Designing a nanobody against the pyocin activator PrtN

An aspartate stood at the heart of this site, on a helix with a glutamate about one turn away on either side. That acidic stretch, together with further helical surface and a short loop, made up the binding surface on our target, the pyocin activator protein PrtN from Alteromonadaceae.

The target sequence: MENITLSLLANFGSVIIPFKDIVDKYFNISFDTAVSQAKAGYISLDIFRLTNRQKAPYLVHVDDLSQLLQSKRQEASDNLYELTSTL

The starting nanobody: QVQLVESGGGSVQAGGSLRLSCAASGSTSAIKLYGWFRQAPGKEREGVAALDDYKGATYYADSVKGRFTVSLDNAKNTVYLQMNSLKPEDTALYYCAAGYLAGRGQLNEDKYKYWGQGTQVTVSA

Computed backbone of the complex, before any changes:
């Protein structure tokens, strides 16, 4: 288990995290927009519900959040390398 | 930072098979998504097959399901597209693409940052 996953567990207190909590902490967009973007694949998180009810909360597994954060960090590092290589 | 080089294209009669290869090099450690796309003359480029290495899943366009198989050789950093039962409608320029993590839409080209130059596949009647 990677240190970032342990940190996320400590911060969110659960392996299964309400998507709203993730949106509130990490995204500067409305919750409805975030749900639409996740369904369309612009936010690379699998959101899911435990029931088929319309109002059931959307949930995310902590491992998926950890993987997204690591992927975005590497993408940022790659983009910085390309920028500094052209200067 | 990732270079993709396709090979294995060519001409084949309908009903035949081809295997495309895509060698990935460079900074590939964060690449989780490999895809094959194609563009026939006068048509928009479309997703054909994708392999999501994080989810361990493959995705196919309806038009190729059961005929095409995407796979990855991690030791060689090479992704393959096995194309069986080829039809003239499969004639196109085939592109390999690579991307970071995707939650959905693995066949959508906007999930892919790096692209090869393409390899031609021609299927005669």
């Amino acid at each position: 288990m990677e240190n970032i996953t342990l940190s996320l567990l400590a911060n969110f207190g659960s392996v299964i995290i309400p998507f709203k909590d993730i949106v509130d902490k990490y995204f500067n967009i409305s919750f409805d927009t975030a749900v639409s973007q996740a369904k369309a694949g612009y936010i690379s998180l699998d959101i899911f519900r435990l029931t088929n009810r319309q109002k059931a909360p959307y949930l995310v597994h902590v491992d998926d959040l950890s993987q997204l954060l690591q992927s975005k960090r590497q993408e940022a590092s790659d983009n910085l390398y390309e920028l500094t290589s052209t200067l | 930072q990732v270079q993709l080089v396709e090979s294995g294209g060519g001409s084949v009669q309908a009903g035949g098979s081809l295997r495309l290869s895509c060698a990935a090099s460079g900074s590939t450690s964060a690449i989780k998504l490999y895809g094959w796309f194609r563009q026939a003359p006068g048509k928009e480029r479309e997703g054909v097959a994708a392999l999501d290495d994080y989810k361990g899943a493959t995705y196919y366009a309806d038009s190729v399901k059961g005929r095409f198989t995407v796979s990855l050789d991690n030791a060689k950093n090479t992704v393959y597209l096995q194309m069986n039962s080829l039809k003239p409608e499969d004639t196109a320029l085939y592109y390999c693409a690579a991307g970071y993590l995707a939650g959905r839409g693995q066949l959508n080209e906007d999930k892919y940052k790096y692209w090869g130059q393409g390899t031609q596949v021609t299927v005669s009647a």

Every structure and binding effect here came from computation, and none was measured. Numbering runs sequentially along each chain rather than by an antibody scheme. At the start, the binder's Q1 and Y100 met that aspartate, the target's D78, while CDR2 reached D46, D64 and Q67 and the rest of CDR3 stretched from K39 to N79. Each design added binder mutations to the running best and was compared with it.

We begin with Y100R in CDR3, where the tyrosine lay against the target's E75 and hydrogen-bonded to D78. In complex with the target, this variant was predicted to be affinity-reducing, and it could not be placed reliably. A positive charge might seem ideal among acids, but it apparently could not replace the ring and its hydroxyl.

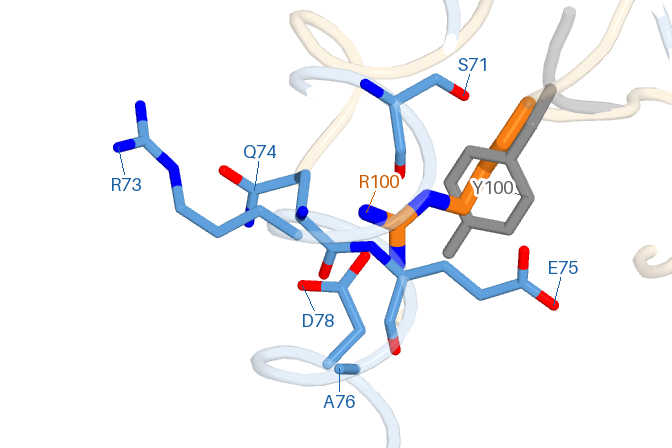
Y100R laid onto the earlier design's pose near target Q74, E75 and D78, with the old side chain gray, the new one orange and target residues blue. Here and below, any dashes link polar atoms that lie close in one sampled model; the text goes by what most predictions agree on, which may be fewer bonds.

K111D+K113P replaced CDR3 lysines that grazed the target's G41 and hydrogen-bonded to N79, respectively. The pair was computed to be unfavorable for binding, leaving the binder's position uncertain. Shedding positive charge beside an acidic surface may have hurt, as may proline's constraint on the backbone.

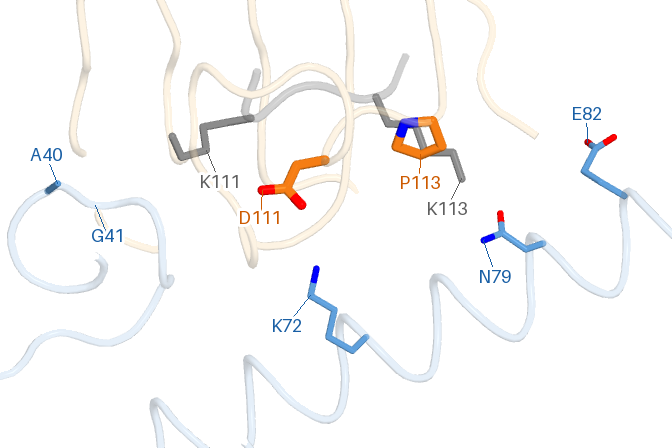
K111D+K113P with target G41, N79 and E82.

Y100V+R104N removed the same tyrosine along with an arginine that rested on the target's K39 and G41 and bonded to the K39 backbone. These mutations were expected to lower affinity, and no dependable complex emerged. Both new side chains were shorter and may have fallen short of the old partners.

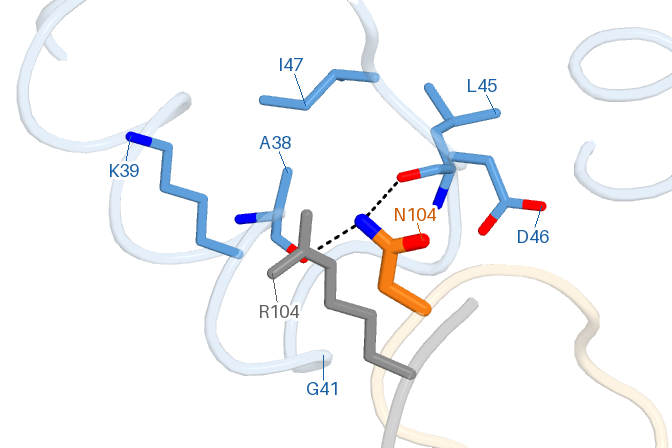
R104N, from Y100V+R104N, with target K39 and G41.

Y54F+G103R changed a CDR2 tyrosine that bonded to the target's D64 and leaned on Q67, plus a CDR3 glycine that skimmed S44, L45 and D46. The modelled change was affinity-reducing, with no clear binding arrangement. The missing hydroxyl or the arginine's bulk could have been responsible.

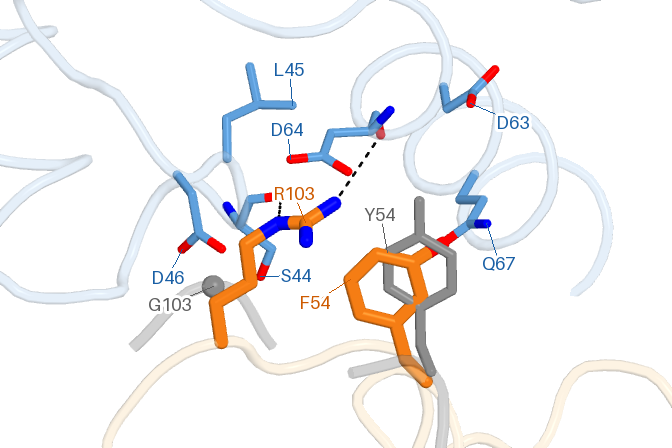
Y54F+G103R with target S44, D46, D64 and Q67.

G103Y+K113S revisited that glycine and the lysine bonded to the target's N79. It was predicted to be unfavorable for binding, and its placement was unresolved. A ring might have crowded the target loop, while serine offered neither lysine's reach nor its charge.

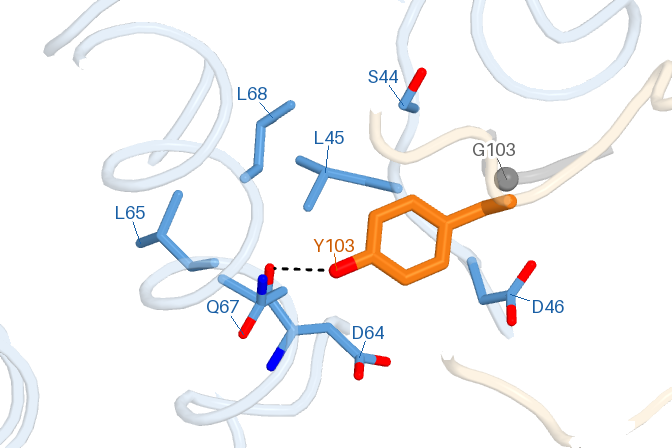
G103Y, from G103Y+K113S, with target S44, L45 and D46.

G105L altered a CDR3 glycine that had no lasting contact with the target. It was expected to raise affinity and became the running best. The leucine settled against the target's G41, and the binder's A102 gained a backbone hydrogen bond to S44. Glycine leaves a protein's backbone exposed, so G41 plausibly offered a flat spot for leucine to cover.

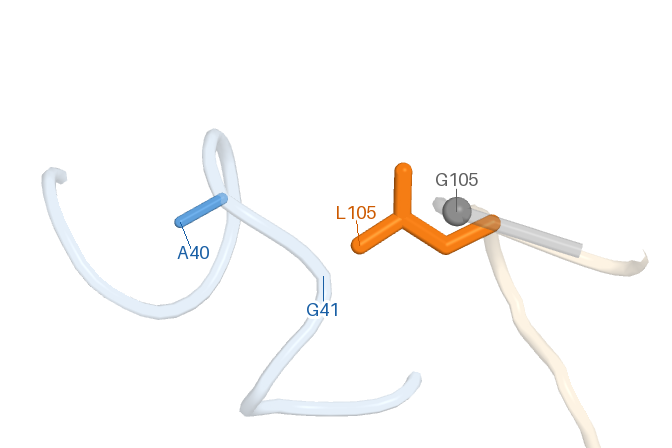
G105L with target A40 and G41.

A30Y enlarged a CDR1 alanine that touched the target's Q74. The variant was predicted to be roughly affinity-neutral and was not kept. Tyrosine touched the same glutamine and found no new partner, suggesting room here but little to gain.

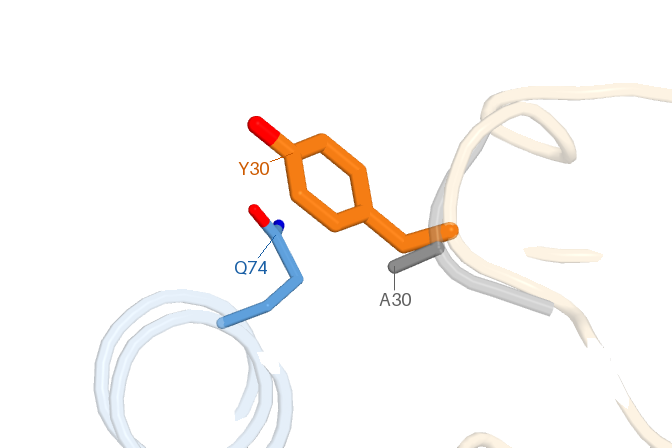
A30Y with target Q74.

K32Y+L101I changed a CDR1 lysine that brushed the target's Q67 and a CDR3 leucine that nestled against Q67, L68 and S71, its backbone bonded to S44. The pair was computed to be strongly unfavorable for binding, with no trustworthy placement. Isoleucine branches closer to the backbone and may have fitted poorly, though the new tyrosine could also have been to blame.

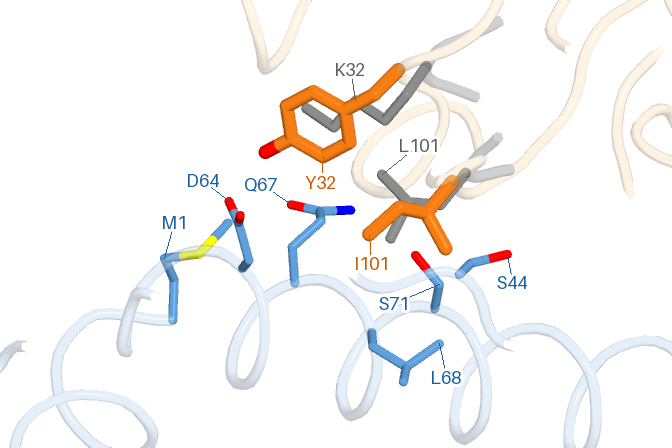
K32Y+L101I with target S44, Q67, L68 and S71.

R104K exchanged the arginine bonded to the target's K39 backbone for another long, basic residue. It was expected to leave affinity about intact, and the running best stayed unchanged. Lysine preserved the bond and lay against G41, so either donor seemed adequate.

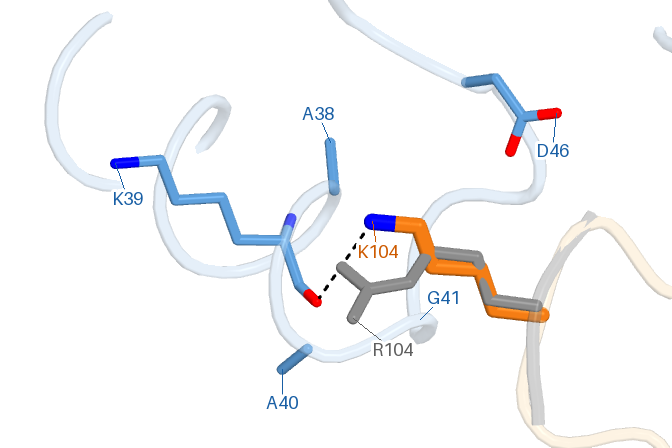
R104K with target K39 and G41.

Y54H replaced the tyrosine that now bonded to the target's D63 backbone as well as D64, while leaning on Q67. This variant was predicted to be affinity-reducing. Histidine kept the D64 bond and the Q67 contact, and the binder's K32 came against Q67, but D63 was now touched without a hydrogen bond. The smaller ring probably lacked the reach of tyrosine's hydroxyl.

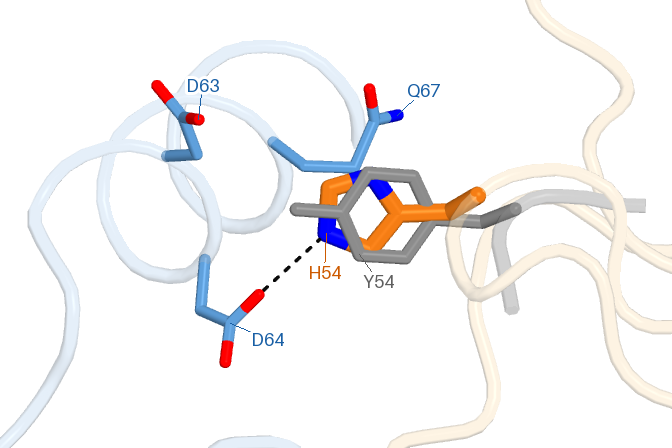
Y54H with target D63, D64 and Q67.

K113R+Y114F changed a lysine that bonded to the target's N79 and formed a salt bridge with E82, and a tyrosine in slight contact with D78 and E82. The pair was computed to be favorable for binding and was carried forward. Arginine retained both interactions and also lay along D78, phenylalanine only grazed D78, and the binder's Y100 gained contact with Q74. Arginine's broad charged tip may have suited this acidic helix, but neither mutation was tested alone.

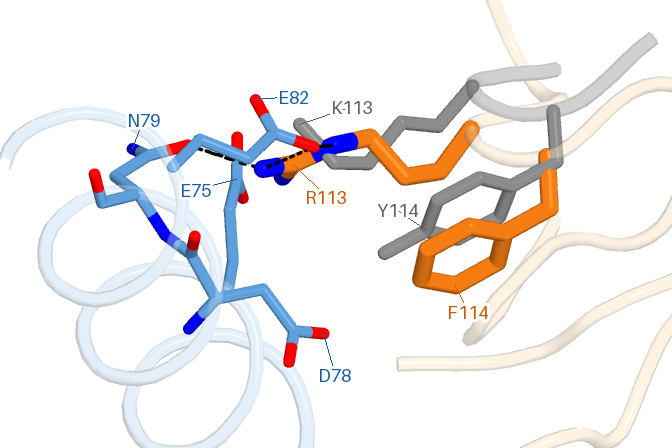
K113R+Y114F with target D78, N79 and E82.

A102E+K111R replaced an alanine whose backbone bonded to the target's S44 and a lysine that now bonded to S44 and the G41 backbone. It was expected to lower affinity. The glutamate hardly reached S44, and the arginine held no lasting contact. The binder's L101 and G103 picked up interactions, but Y100 lost Q74 and R104 lost its bond to K39, suggesting that CDR3 had shifted into a poorer fit.

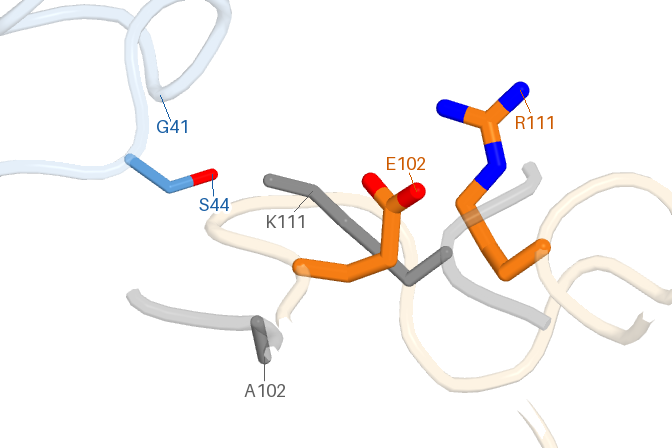
A102E+K111R with target G41 and S44.

G103N+D110E changed the glycine skimming the target's S44 and D46, and an aspartate with no regular contact. The variant was predicted to be affinity-enhancing and became the running best. Asparagine rested on S44 and hydrogen-bonded to D46 and the L45 backbone, while the glutamate only brushed Y42. The binder's K32, L101 and R104 gained contacts, though A102 and K111 lost their bonds to S44. A compact amide plausibly suited this polar loop better than arginine or tyrosine had, although each came with another mutation.

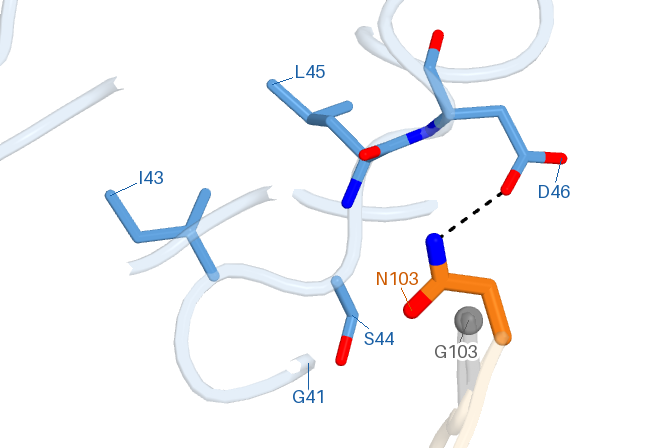
G103N, from G103N+D110E, with target S44, L45 and D46.

L105G+K111R removed the leucine, by now only just touching the target's A40, and the lysine bonded to the G41 backbone. It was computed to be strongly unfavorable for binding, and the complex was poorly defined. Either could have mattered, since one undid an earlier gain and the other had already appeared in a losing pair.

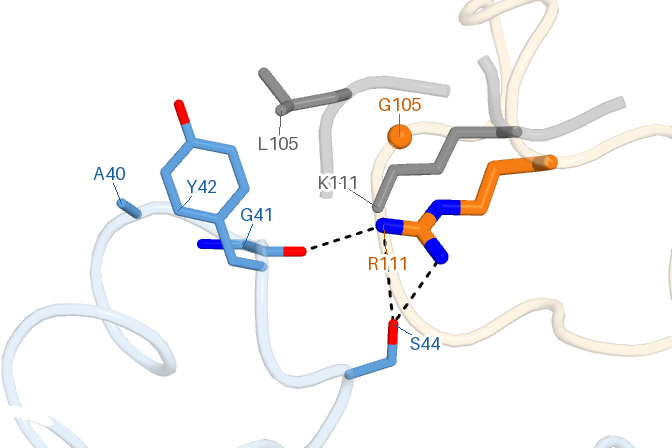
L105G+K111R with target A40, G41 and S44.

Y100Q+F114R replaced the tyrosine spread over the target's Q74, E75 and D78, still bonded to D78, and the phenylalanine at the edge of D78. The pair was expected to lower affinity sharply, and no convincing placement was found. Arginine, valine and glutamine at position 100 had all featured in losses, pointing to a need for the ring, though only arginine was tried alone.

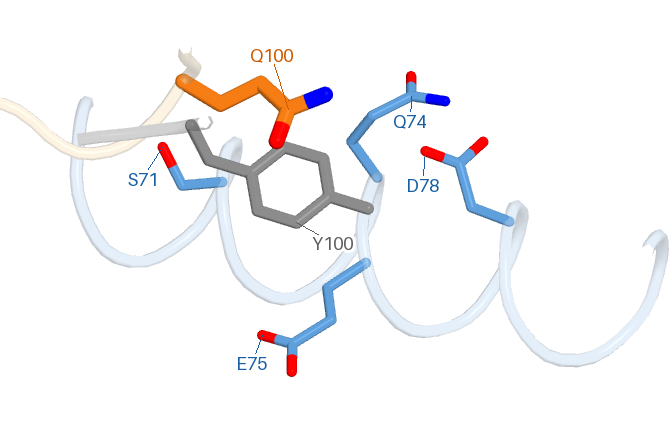
Y100Q, from Y100Q+F114R, with target Q74, E75 and D78.

R113G stripped away the side chain that held the target's N79 and E82. The modelled change was strongly affinity-reducing, leaving the binding arrangement in doubt. Glycine, like proline and serine before it, could supply no salt bridge, and this lone mutation argued that a long, basic residue mattered here.

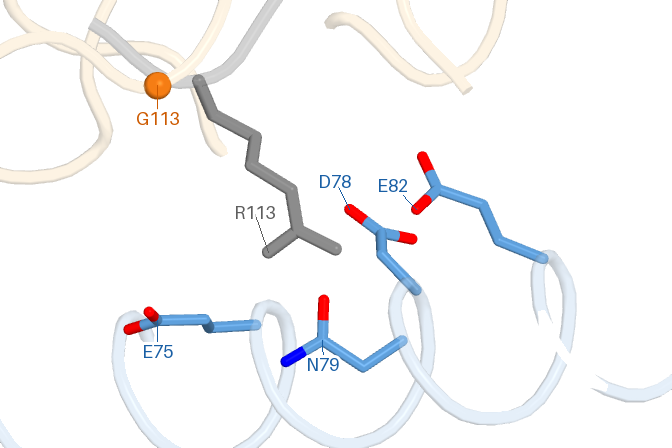
R113G with target D78, N79 and E82.

A57G+R104K changed a CDR2 alanine without a stable target contact and the arginine that lay on the target's K39 and G41, bonded to the K39 backbone. It was predicted to be favorable for binding and was adopted. Lysine kept those contacts and glycine made none, while the binder's K55 gained a salt bridge to D64 and L105 returned to G41. Since R104K had been neutral in an earlier background, added flexibility in CDR2 may have helped, but the contacts did not settle the cause.

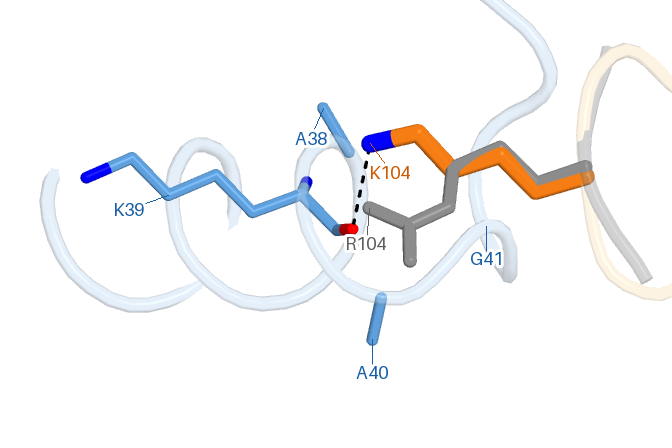
R104K, from A57G+R104K, with target K39 and G41.

L101P replaced the leucine seated against the target's S44, Q67 and L68. It was expected to lower affinity greatly. Proline retained only Q67, and the binder's K32 lost its contact there, although K104 gained a bond to the A38 backbone. As with isoleucine, the likely problem was a shape that could not fill leucine's place.

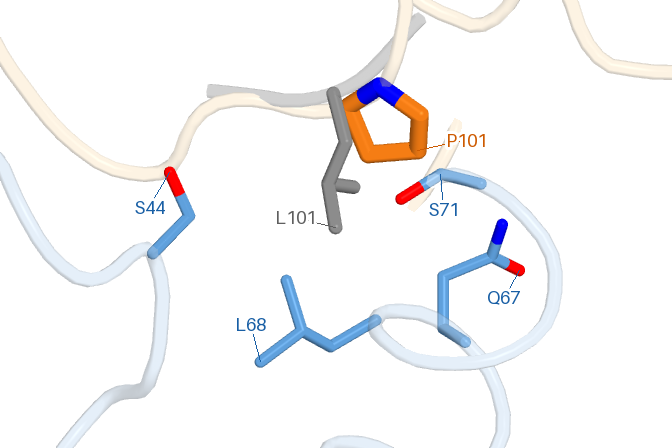
L101P with target S44, Q67 and L68.

The best design overall therefore carried A57G+G103N+R104K+G105L+D110E+K113R+Y114F. It was predicted to bind far better than the starting nanobody, and its interface was modelled with confidence.

Its sequence: QVQLVESGGGSVQAGGSLRLSCAASGSTSAIKLYGWFRQAPGKEREGVAALDDYKGGTYYADSVKGRFTVSLDNAKNTVYLQMNSLKPEDTALYYCAAGYLANKLQLNEEKYRFWGQGTQVTVSA

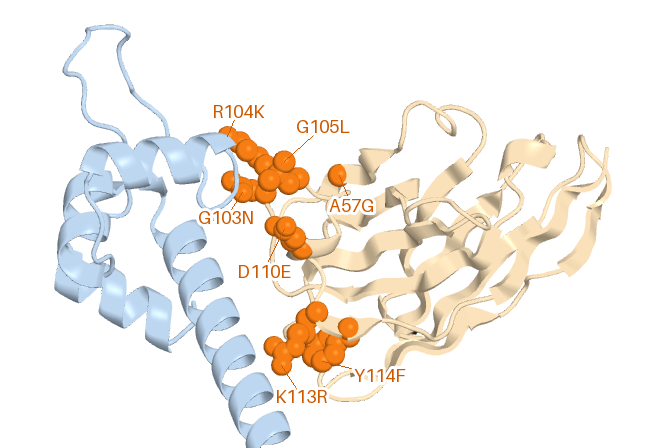
The whole final complex, with the target pale blue, the binder pale orange and side chains that differ from the start as orange spheres.

So what did this target want from a binder? On the acidic helix, the predictions favored tyrosine at binder position 100, covering the target's S71, Q74, E75 and D78, and a long, basic residue at 113, with arginine the final choice, for N79 and E82. They favored leucine at 101 against S44, Q67 and L68, and tyrosine at 54 for D63, D64 and Q67. The binder's Q1 and K55, never varied, held D78 and the D46 and D64 pair, respectively.

Along the target's loop, the predictions favored a small polar amide at binder position 103, lysine or arginine at 104 for the K39 backbone, leucine at 105 over G41, and lysine at 111. Extra bulk at 30 brought no predicted benefit. They argued against losing either key tyrosine, reshaping the leucine at 101 or removing the charge at 113 and, on evidence from paired mutations only, against bulky residues at 103 or replacing the lysine at 111. Even on this acidic surface, positive charge appeared useful only where its shape and reach matched a partner.